# Side chains at a minibinder interface

The target is the AraC effector-binding domain-containing protein from Rothia.

Target sequence: MSESEEIARIEHQPALVVAGLRETVDSAAGTSELWKKVVDSIKLAGASPEHAQQIAIVFGANAENKFDFMAGVVVDSRESAEKLSLNAAEVPAGEYAIVDVAGPAPLAAATGMDYLLGTFLPQRGLRAAGPTLEVFGPGNTNAEDYMMQVWIPVRSL

Starting binder: MDIYEEMKRLFQEQYEIYKEMLKEIDENVDDDEERERLKEEAWEEFREEMFGLFPELLRKVQEAERR

A model of the two together, with the target as the first chain:
């Protein structure tokens, strides 16, 4: 945890367009199925999903145990998402709390979000201003040394 | 008890359970294909357990912010 605290920061990020699919999911298997659909659409369009920046967007929990969730990849425009037969979501430019986390992706993502929401933001008088982004790095998401980032848009009181 | 420390402990606990399952599979299963199948199942179970903890984190943070 001290490592996460040392590498967490506030950064201004430009706007992004994420091409993907958004669904209400109630299980990890549901998120896997959603990712498969996204990957399949990219492959059918003749592109390589491994060369795209993969991002999940967690819009929140509804019905207490179900997530409004998007699996996707960063693209350069809404037109690019349409060519992949995917939906476009715009991630606004702004100030983001960002933490680098290590570990298998489910653990890394949860740990990063817990740290930002529970420690980093409160210590700075900040609050979340939108959905959480899970920004995946390259390589094997099962590995103990896997690296990814968690981003949370922020605002002052 | 600090909500951050409680959730951190729960996340790590699930990861330790998963690692113990992998160790037991490696120690007790000789067939390569069955061993890999069981490890895939352990991974998916770990993912489901972590997924189940996420709404609890969000709910507890939201409750703290409402004070």
């Amino acid at each position: 945890m001290s490592e996460s605290e040392e590498i967490a920061r506030i950064e201004h990020q430009p706007a992004l367009v994420v091409a993907g699919l958004r669904e209400t999911v109630d299980s990890a298997a549901g998120t896997s199925e959603l990712w498969k659909k996204v990957v399949d659409s990219i492959k059918l369009a003749g592109a390589s999903p491994e060369h795209a920046q993969q991002i999940a967007i967690v819009f929140g929990a509804n019905a207490e145990n179900k997530f409004d969730f998007m699996a996707g990849v960063v693209v350069d425009s809404r037109e690019s998402a349409e060519k992949l037969s995917l939906n476009a979501a715009e991630v606004p430019a702004g100030e983001y709390a960002i933490v680098d986390v290590a570990g298998p992706a489910p653990l890394a993502a949860a740990t990063g979000m817990d740290y930002l929401l529970g420690t980093f933001l409160p210590q700075r008088g900040l609050r979340a201003a939108g959905p959480t982004l899970e920004v995946f790095g390259p390589g094997n998401t099962n590995a103990e040394d896997y690296m990814m980032q968690v981003w949370i848009p922020v605002r002052s009181l | 008890m600090d909500i951050y420390e409680e959730m951190k402990r729960l996340f790590q606990e699930q990861y330790e359970i998963y690692k113990e399952m992998l160790k037991e599979i490696d120690e007790n299963v000789d067939d390569d294909e069955e061993r890999e199948r069981l490890k895939e199942e352990a991974w998916e179970e770990f993912r489901e357990e972590m997924f189940g903890l996420f709404p609890e984190l969000l709910r507890k943070v939201q409750e703290a912010e409402r004070r």

Every structure and every effect on binding described here comes from computation, not experiment.

## 1. F51V

What happens when Phe51, on the binder's second helix, shrinks to valine?

Result: The mutant is predicted to bind far worse than the starting design. Phe51 rests against target Val25, Asp26, Ser27, Ala28, Thr31 and Phe67. With valine, no reliable pose emerges, suggesting that the large ring anchors the binder.

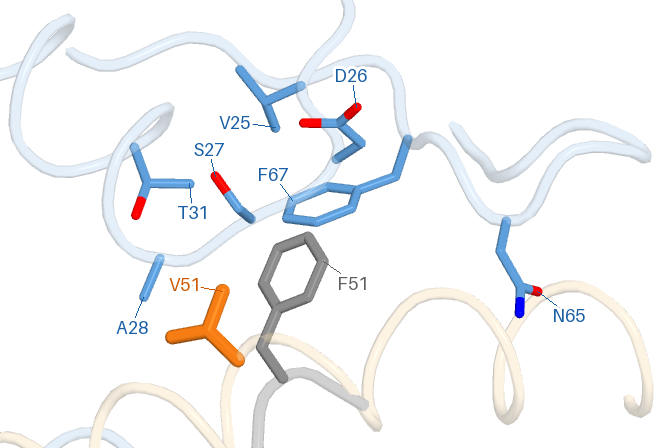
F51V beside target Val25, Ala28, Thr31 and Phe67, with the old side chain gray, the new one orange and target residues blue. The close-ups each come from a single predicted structure, whose polar contacts are dashed; some don't hold up in repeat predictions, and the text doesn't count them.

## 2. F54M

How does methionine compare with Phe54, a turn further along?

Result: It outperforms the starting design in silico, and F54M becomes the current lead. Both side chains touch target Phe67, Ala110 and Met113, so the flexible chain may simply fit this hydrophobic patch more comfortably.

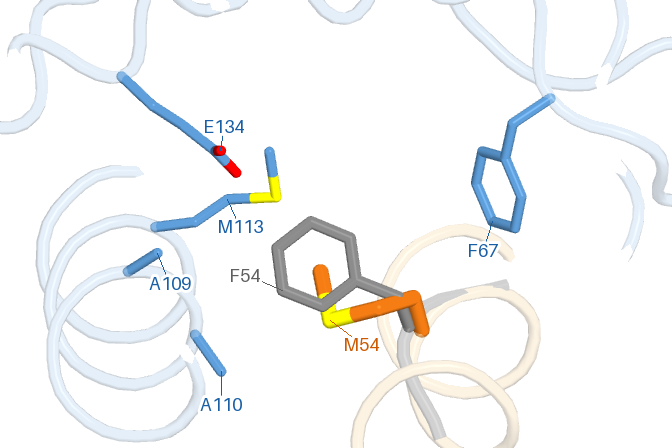
F54M with target Phe67, Ala110 and Met113.

## 3. F46Y

What does adding a hydroxyl to Phe46, in helix 2, do?

Result: This mutant is predicted to bind worse than the current lead. The ring still meets target Pro106, but binder Met50 loses target Leu107. The polar group may disturb a nonpolar fit.

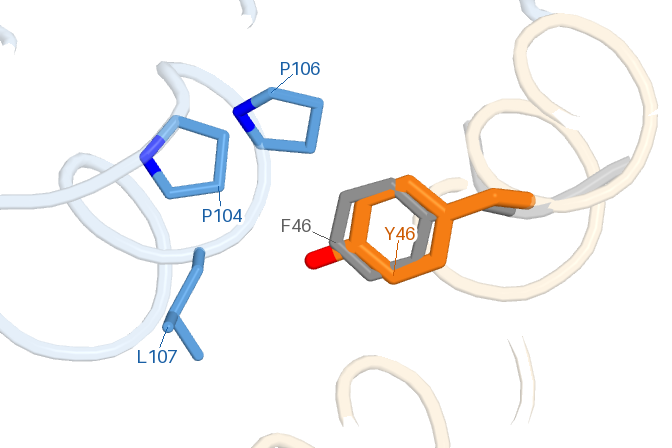
F46Y near target Pro104, Pro106 and Leu107.

## 4. L57F

And a ring in place of Leu57, also in helix 2?

Result: Predicted binding is about the same, so leucine stays. Either residue lies against target Met113 and Asp114. Binder Leu58 gains target Gly60 and binder Arg59 hydrogen-bonds to target Asn65, while binder Phe11 loses target Asp114; these shifts may cancel.

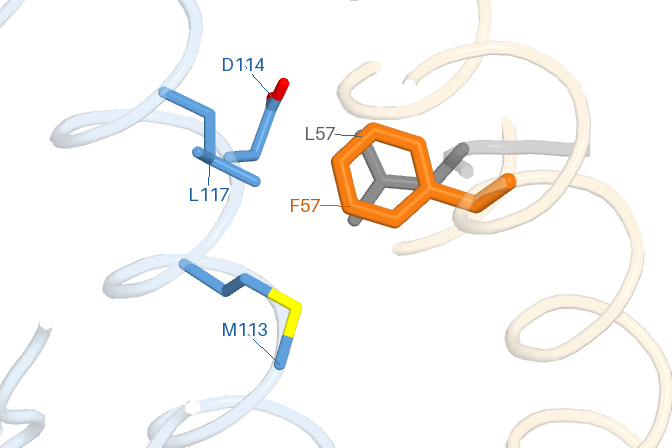
L57F beside target Met113, Asp114 and Leu117.

## 5. F46L

How does leucine fare at binder position 46?

Result: It underperforms the current lead by a wide margin in silico. Leucine keeps no stable hold on target Pro106, and a new hydrogen bond from binder Tyr15 to target Glu144 does not compensate. Together with F46Y, this suggests that the proline favors a flat, nonpolar ring.

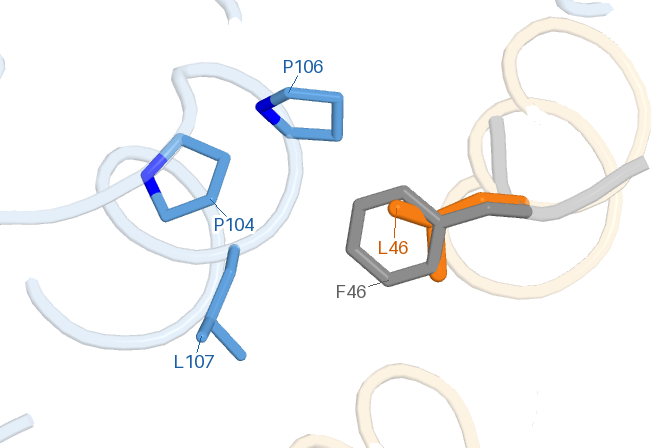
F46L with target Pro104, Pro106 and Leu107.

## 6. L58K

What follows if Leu58, in helix 2, becomes lysine?

Result: The mutant is predicted to bind worse. Lysine touches target Phe67 as leucine does, but brings a charge with no salt-bridge partner, probably a liability on this nonpolar surface.

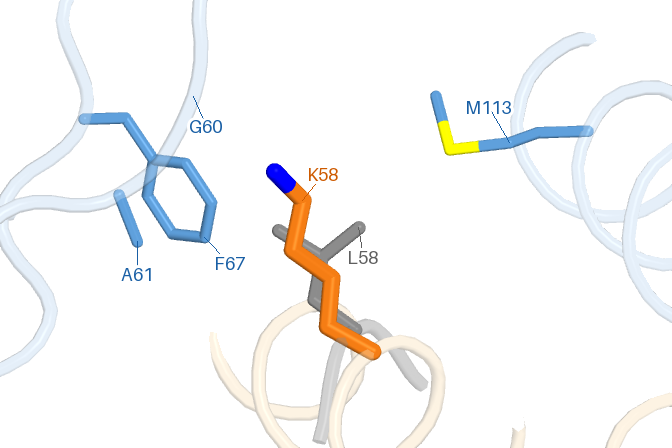
L58K near target Gly60, Ala61, Phe67 and Met113.

## 7. Y4R

On the binder's first helix, what does arginine do in place of Tyr4?

Result: In silico, it heavily underperforms the current lead. Arginine retains tyrosine's contact with target Gly118 and adds a hydrogen bond to its backbone. The contacts do not explain the drop, though a broad ring may cover the exposed glycine better.

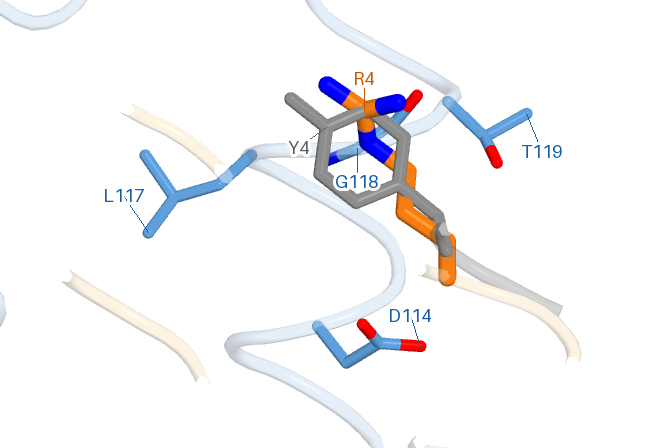
Y4R beside target Asp114, Leu117 and Gly118.

## 8. Y15R

What about the same exchange at Tyr15, further along helix 1?

Result: This mutant, too, is predicted to bind far worse. Tyrosine lies against target Pro104 and Leu107. Arginine keeps the leucine and forms a salt bridge with target Glu144, but loses the proline. Ring packing seems to matter more than the charge pair.

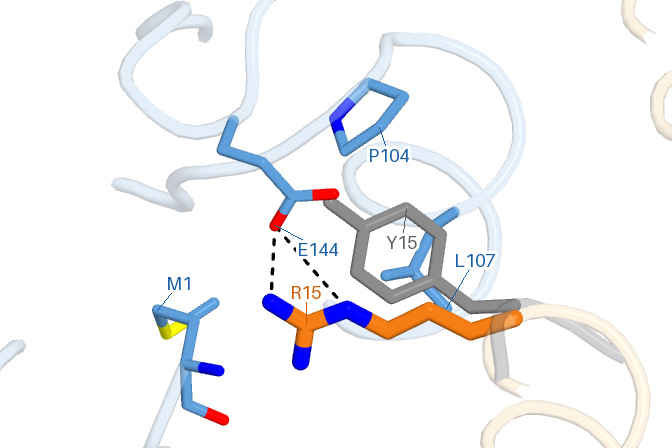
Y15R with target Pro104, Leu107 and Glu144.

## 9. M54L

How does leucine compare with the current lead's Met54, in helix 2?

Result: The two are about level in silico, and methionine stays. Leucine keeps target Phe67 but loses Ala110 and Met113. Aliphatic character may count for more here than those particular contacts.

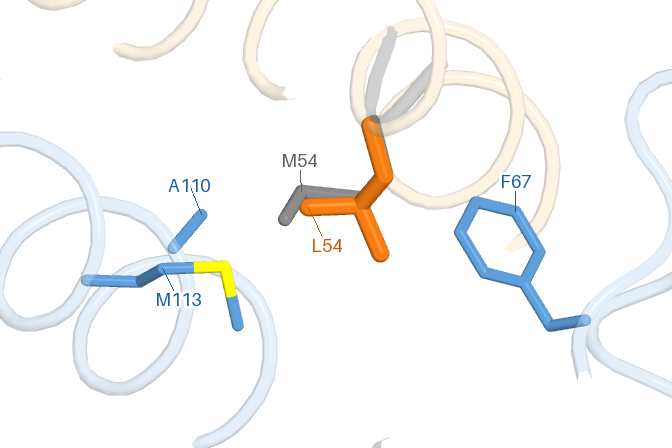
M54L near target Phe67, Ala110 and Met113.

## 10. F11W

What happens when Phe11, in helix 1, grows to tryptophan?

Result: The substitution is predicted to make binding far worse. Tryptophan keeps target Ala110 and Asp114 and also reaches Leu107 and Thr111. Touching more need not mean fitting better: the larger ring may crowd the target helix.

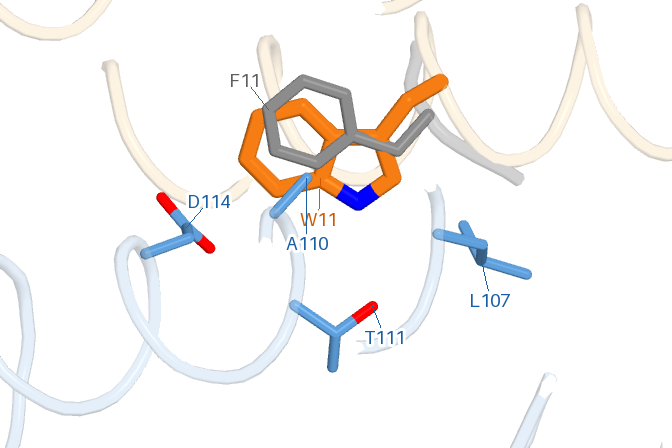
F11W beside target Leu107, Ala110, Thr111 and Asp114.

## 11. E65Y

Near the end of helix 2, what does tyrosine do in place of Glu65?

Result: Predicted binding hardly changes, so glutamate stays. The glutamate's backbone hydrogen-bonds to target Arg127; tyrosine instead bonds to the backbone of target Phe59 and rests on the Ala129–Pro131 loop. Binder Met54 meanwhile loses target Met113, so the rearrangement may be an even trade.

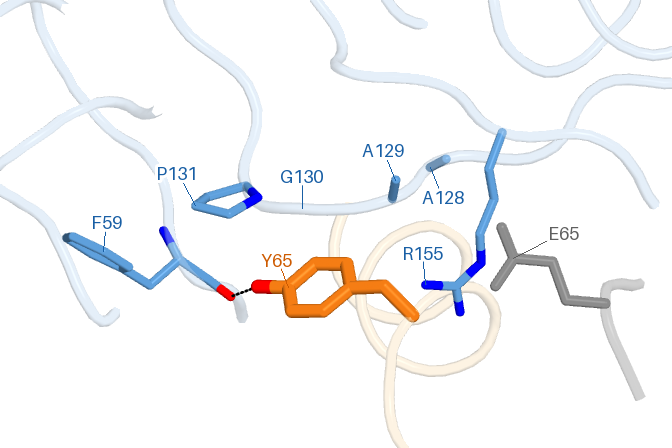
E65Y near target Phe59, Ala129, Gly130 and Pro131, with the old binder laid onto the new pose.

## 12. F11R

How does arginine fare at position 11 of helix 1?

Result: It underperforms the current lead badly in silico. Arginine touches target Leu107 and Ala110 and turns the Asp114 contact into a salt bridge, while binder Met54 loses target Ala110. With tryptophan also disfavored, the site appears to want phenylalanine's size and nonpolar face.

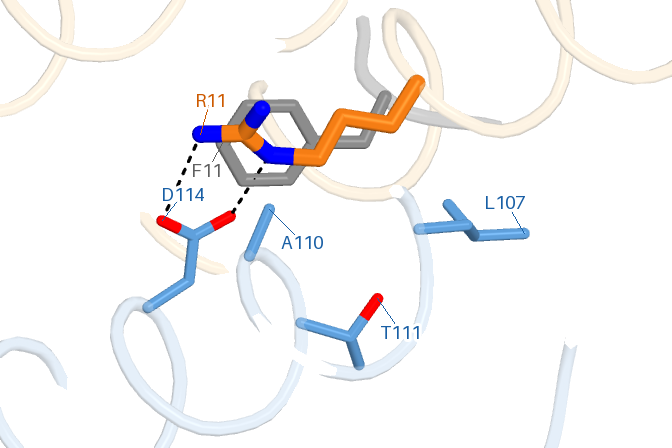
F11R with target Leu107, Ala110 and Asp114.

## 13. Y4H

And histidine in place of Tyr4, early in helix 1?

Result: The mutant is predicted to bind worse. Histidine keeps target Gly118 and hydrogen-bonds to target Asp114, while binder Met54 loses target Ala110. The drop is smaller than with arginine, perhaps because a small ring partly stands in for tyrosine's.

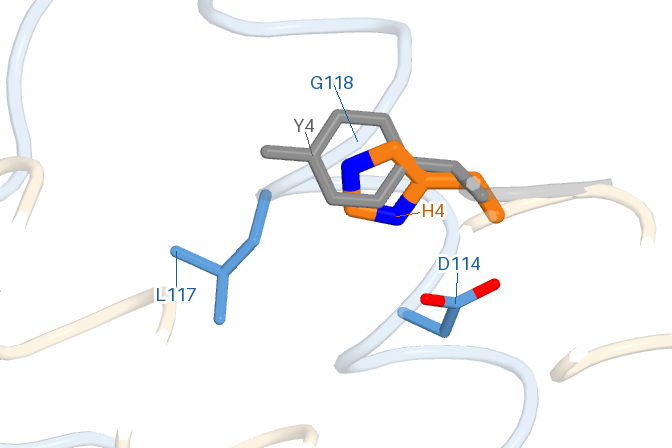
Y4H near target Asp114, Leu117 and Gly118.

## 14. L57M

What does methionine do at position 57 of helix 2?

Result: It roughly matches the current lead in silico, and leucine remains. Both contact target Met113 and Asp114, as expected for similarly sized hydrophobic chains. Binder Phe11 gains target Thr111 to no evident benefit.

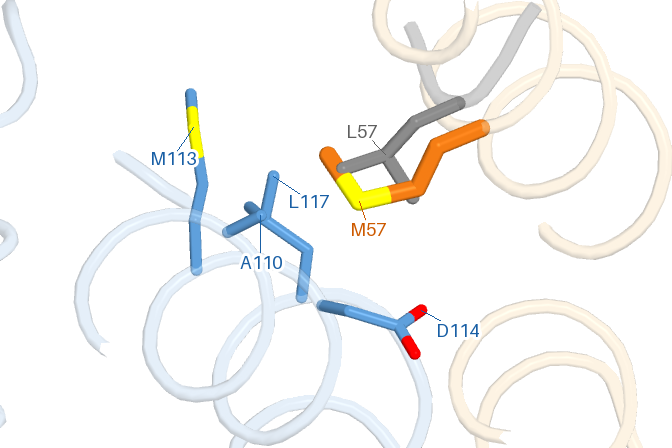
L57M beside target Met113, Asp114 and Leu117.

## 15. L58I

What if Leu58, in helix 2, becomes its isomer, isoleucine?

Result: The mutant is predicted to bind better and becomes the current lead, now F54M/L58I. Leucine touches only target Phe67, whereas isoleucine also reaches target Val58, Gly60 and Ala61. Binder Arg59, Val61 and Gln62 gain target Asn65, Met113 and Gly60 respectively, although binder Met54 loses Met113. Branching nearer the backbone may seat the helix more snugly on the target's strands.

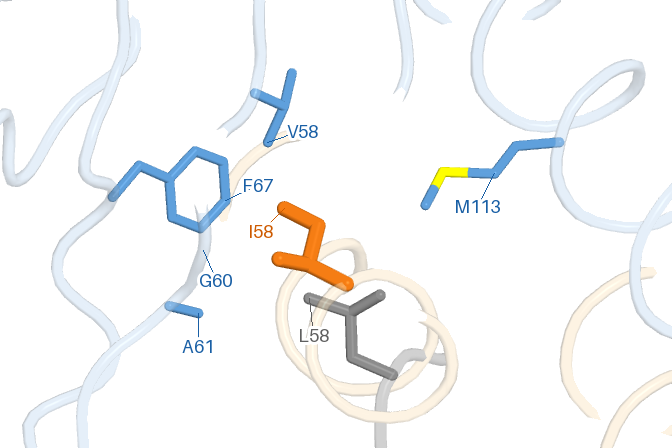
L58I with target Val58, Gly60, Ala61 and Phe67.

## 16. L57F

How does phenylalanine at position 57 fare with Ile58 next door in helix 2?

Result: This time it underperforms the current lead in silico, and leucine stays. Leu57 now touches target Leu117 as well as Met113 and Asp114, and phenylalanine gives up Leu117. Binder Ile58 also loses target Val58, and binder Val61 loses target Met113. A previously neutral substitution may disrupt the packing that isoleucine brings.

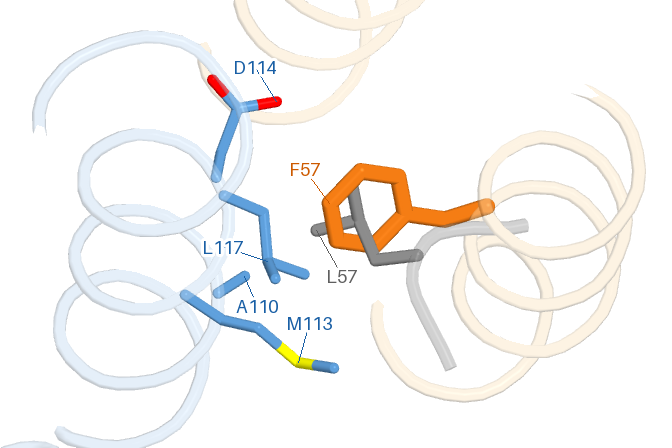
L57F near target Ala110, Met113, Asp114 and Leu117.

## The final design

The best design overall is F54M/L58I, which has a confidently modelled interface and is predicted to bind far better than the starting design.

Final binder: MDIYEEMKRLFQEQYEIYKEMLKEIDENVDDDEERERLKEEAWEEFREEMFGLMPELIRKVQEAERR

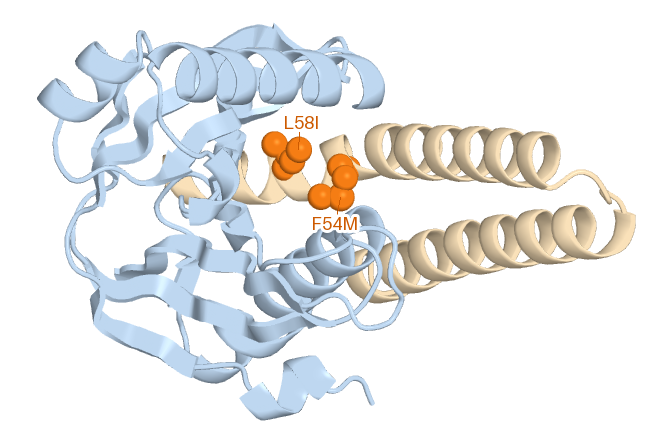
The whole final complex, target pale blue and binder pale orange, with the substituted side chains, Met54 and Ile58, as orange spheres.

## What this target wants

The predictions favor keeping the binder's aromatic anchors: Phe51 against target Val25–Ala28, Thr31 and Phe67; Phe46 on target Pro106; Tyr15 on target Pro104 and Leu107; Phe11 on target Ala110 and Asp114; and Tyr4 over target Gly118. Binder Trp43, Arg47 and Glu48 also make extensive contacts but are untested.

Around target Phe67 and Met113, the predictions favor aliphatic binder residues: methionine or leucine at 54, isoleucine at 58, and leucine at 57, where methionine is comparable alongside Leu58. Binder position 65 tolerates glutamate or tyrosine.

They disfavor shrinking or enlarging the anchor rings, trading them for arginine even when a salt bridge forms, placing lysine at 58, and pairing Phe57 with Ile58.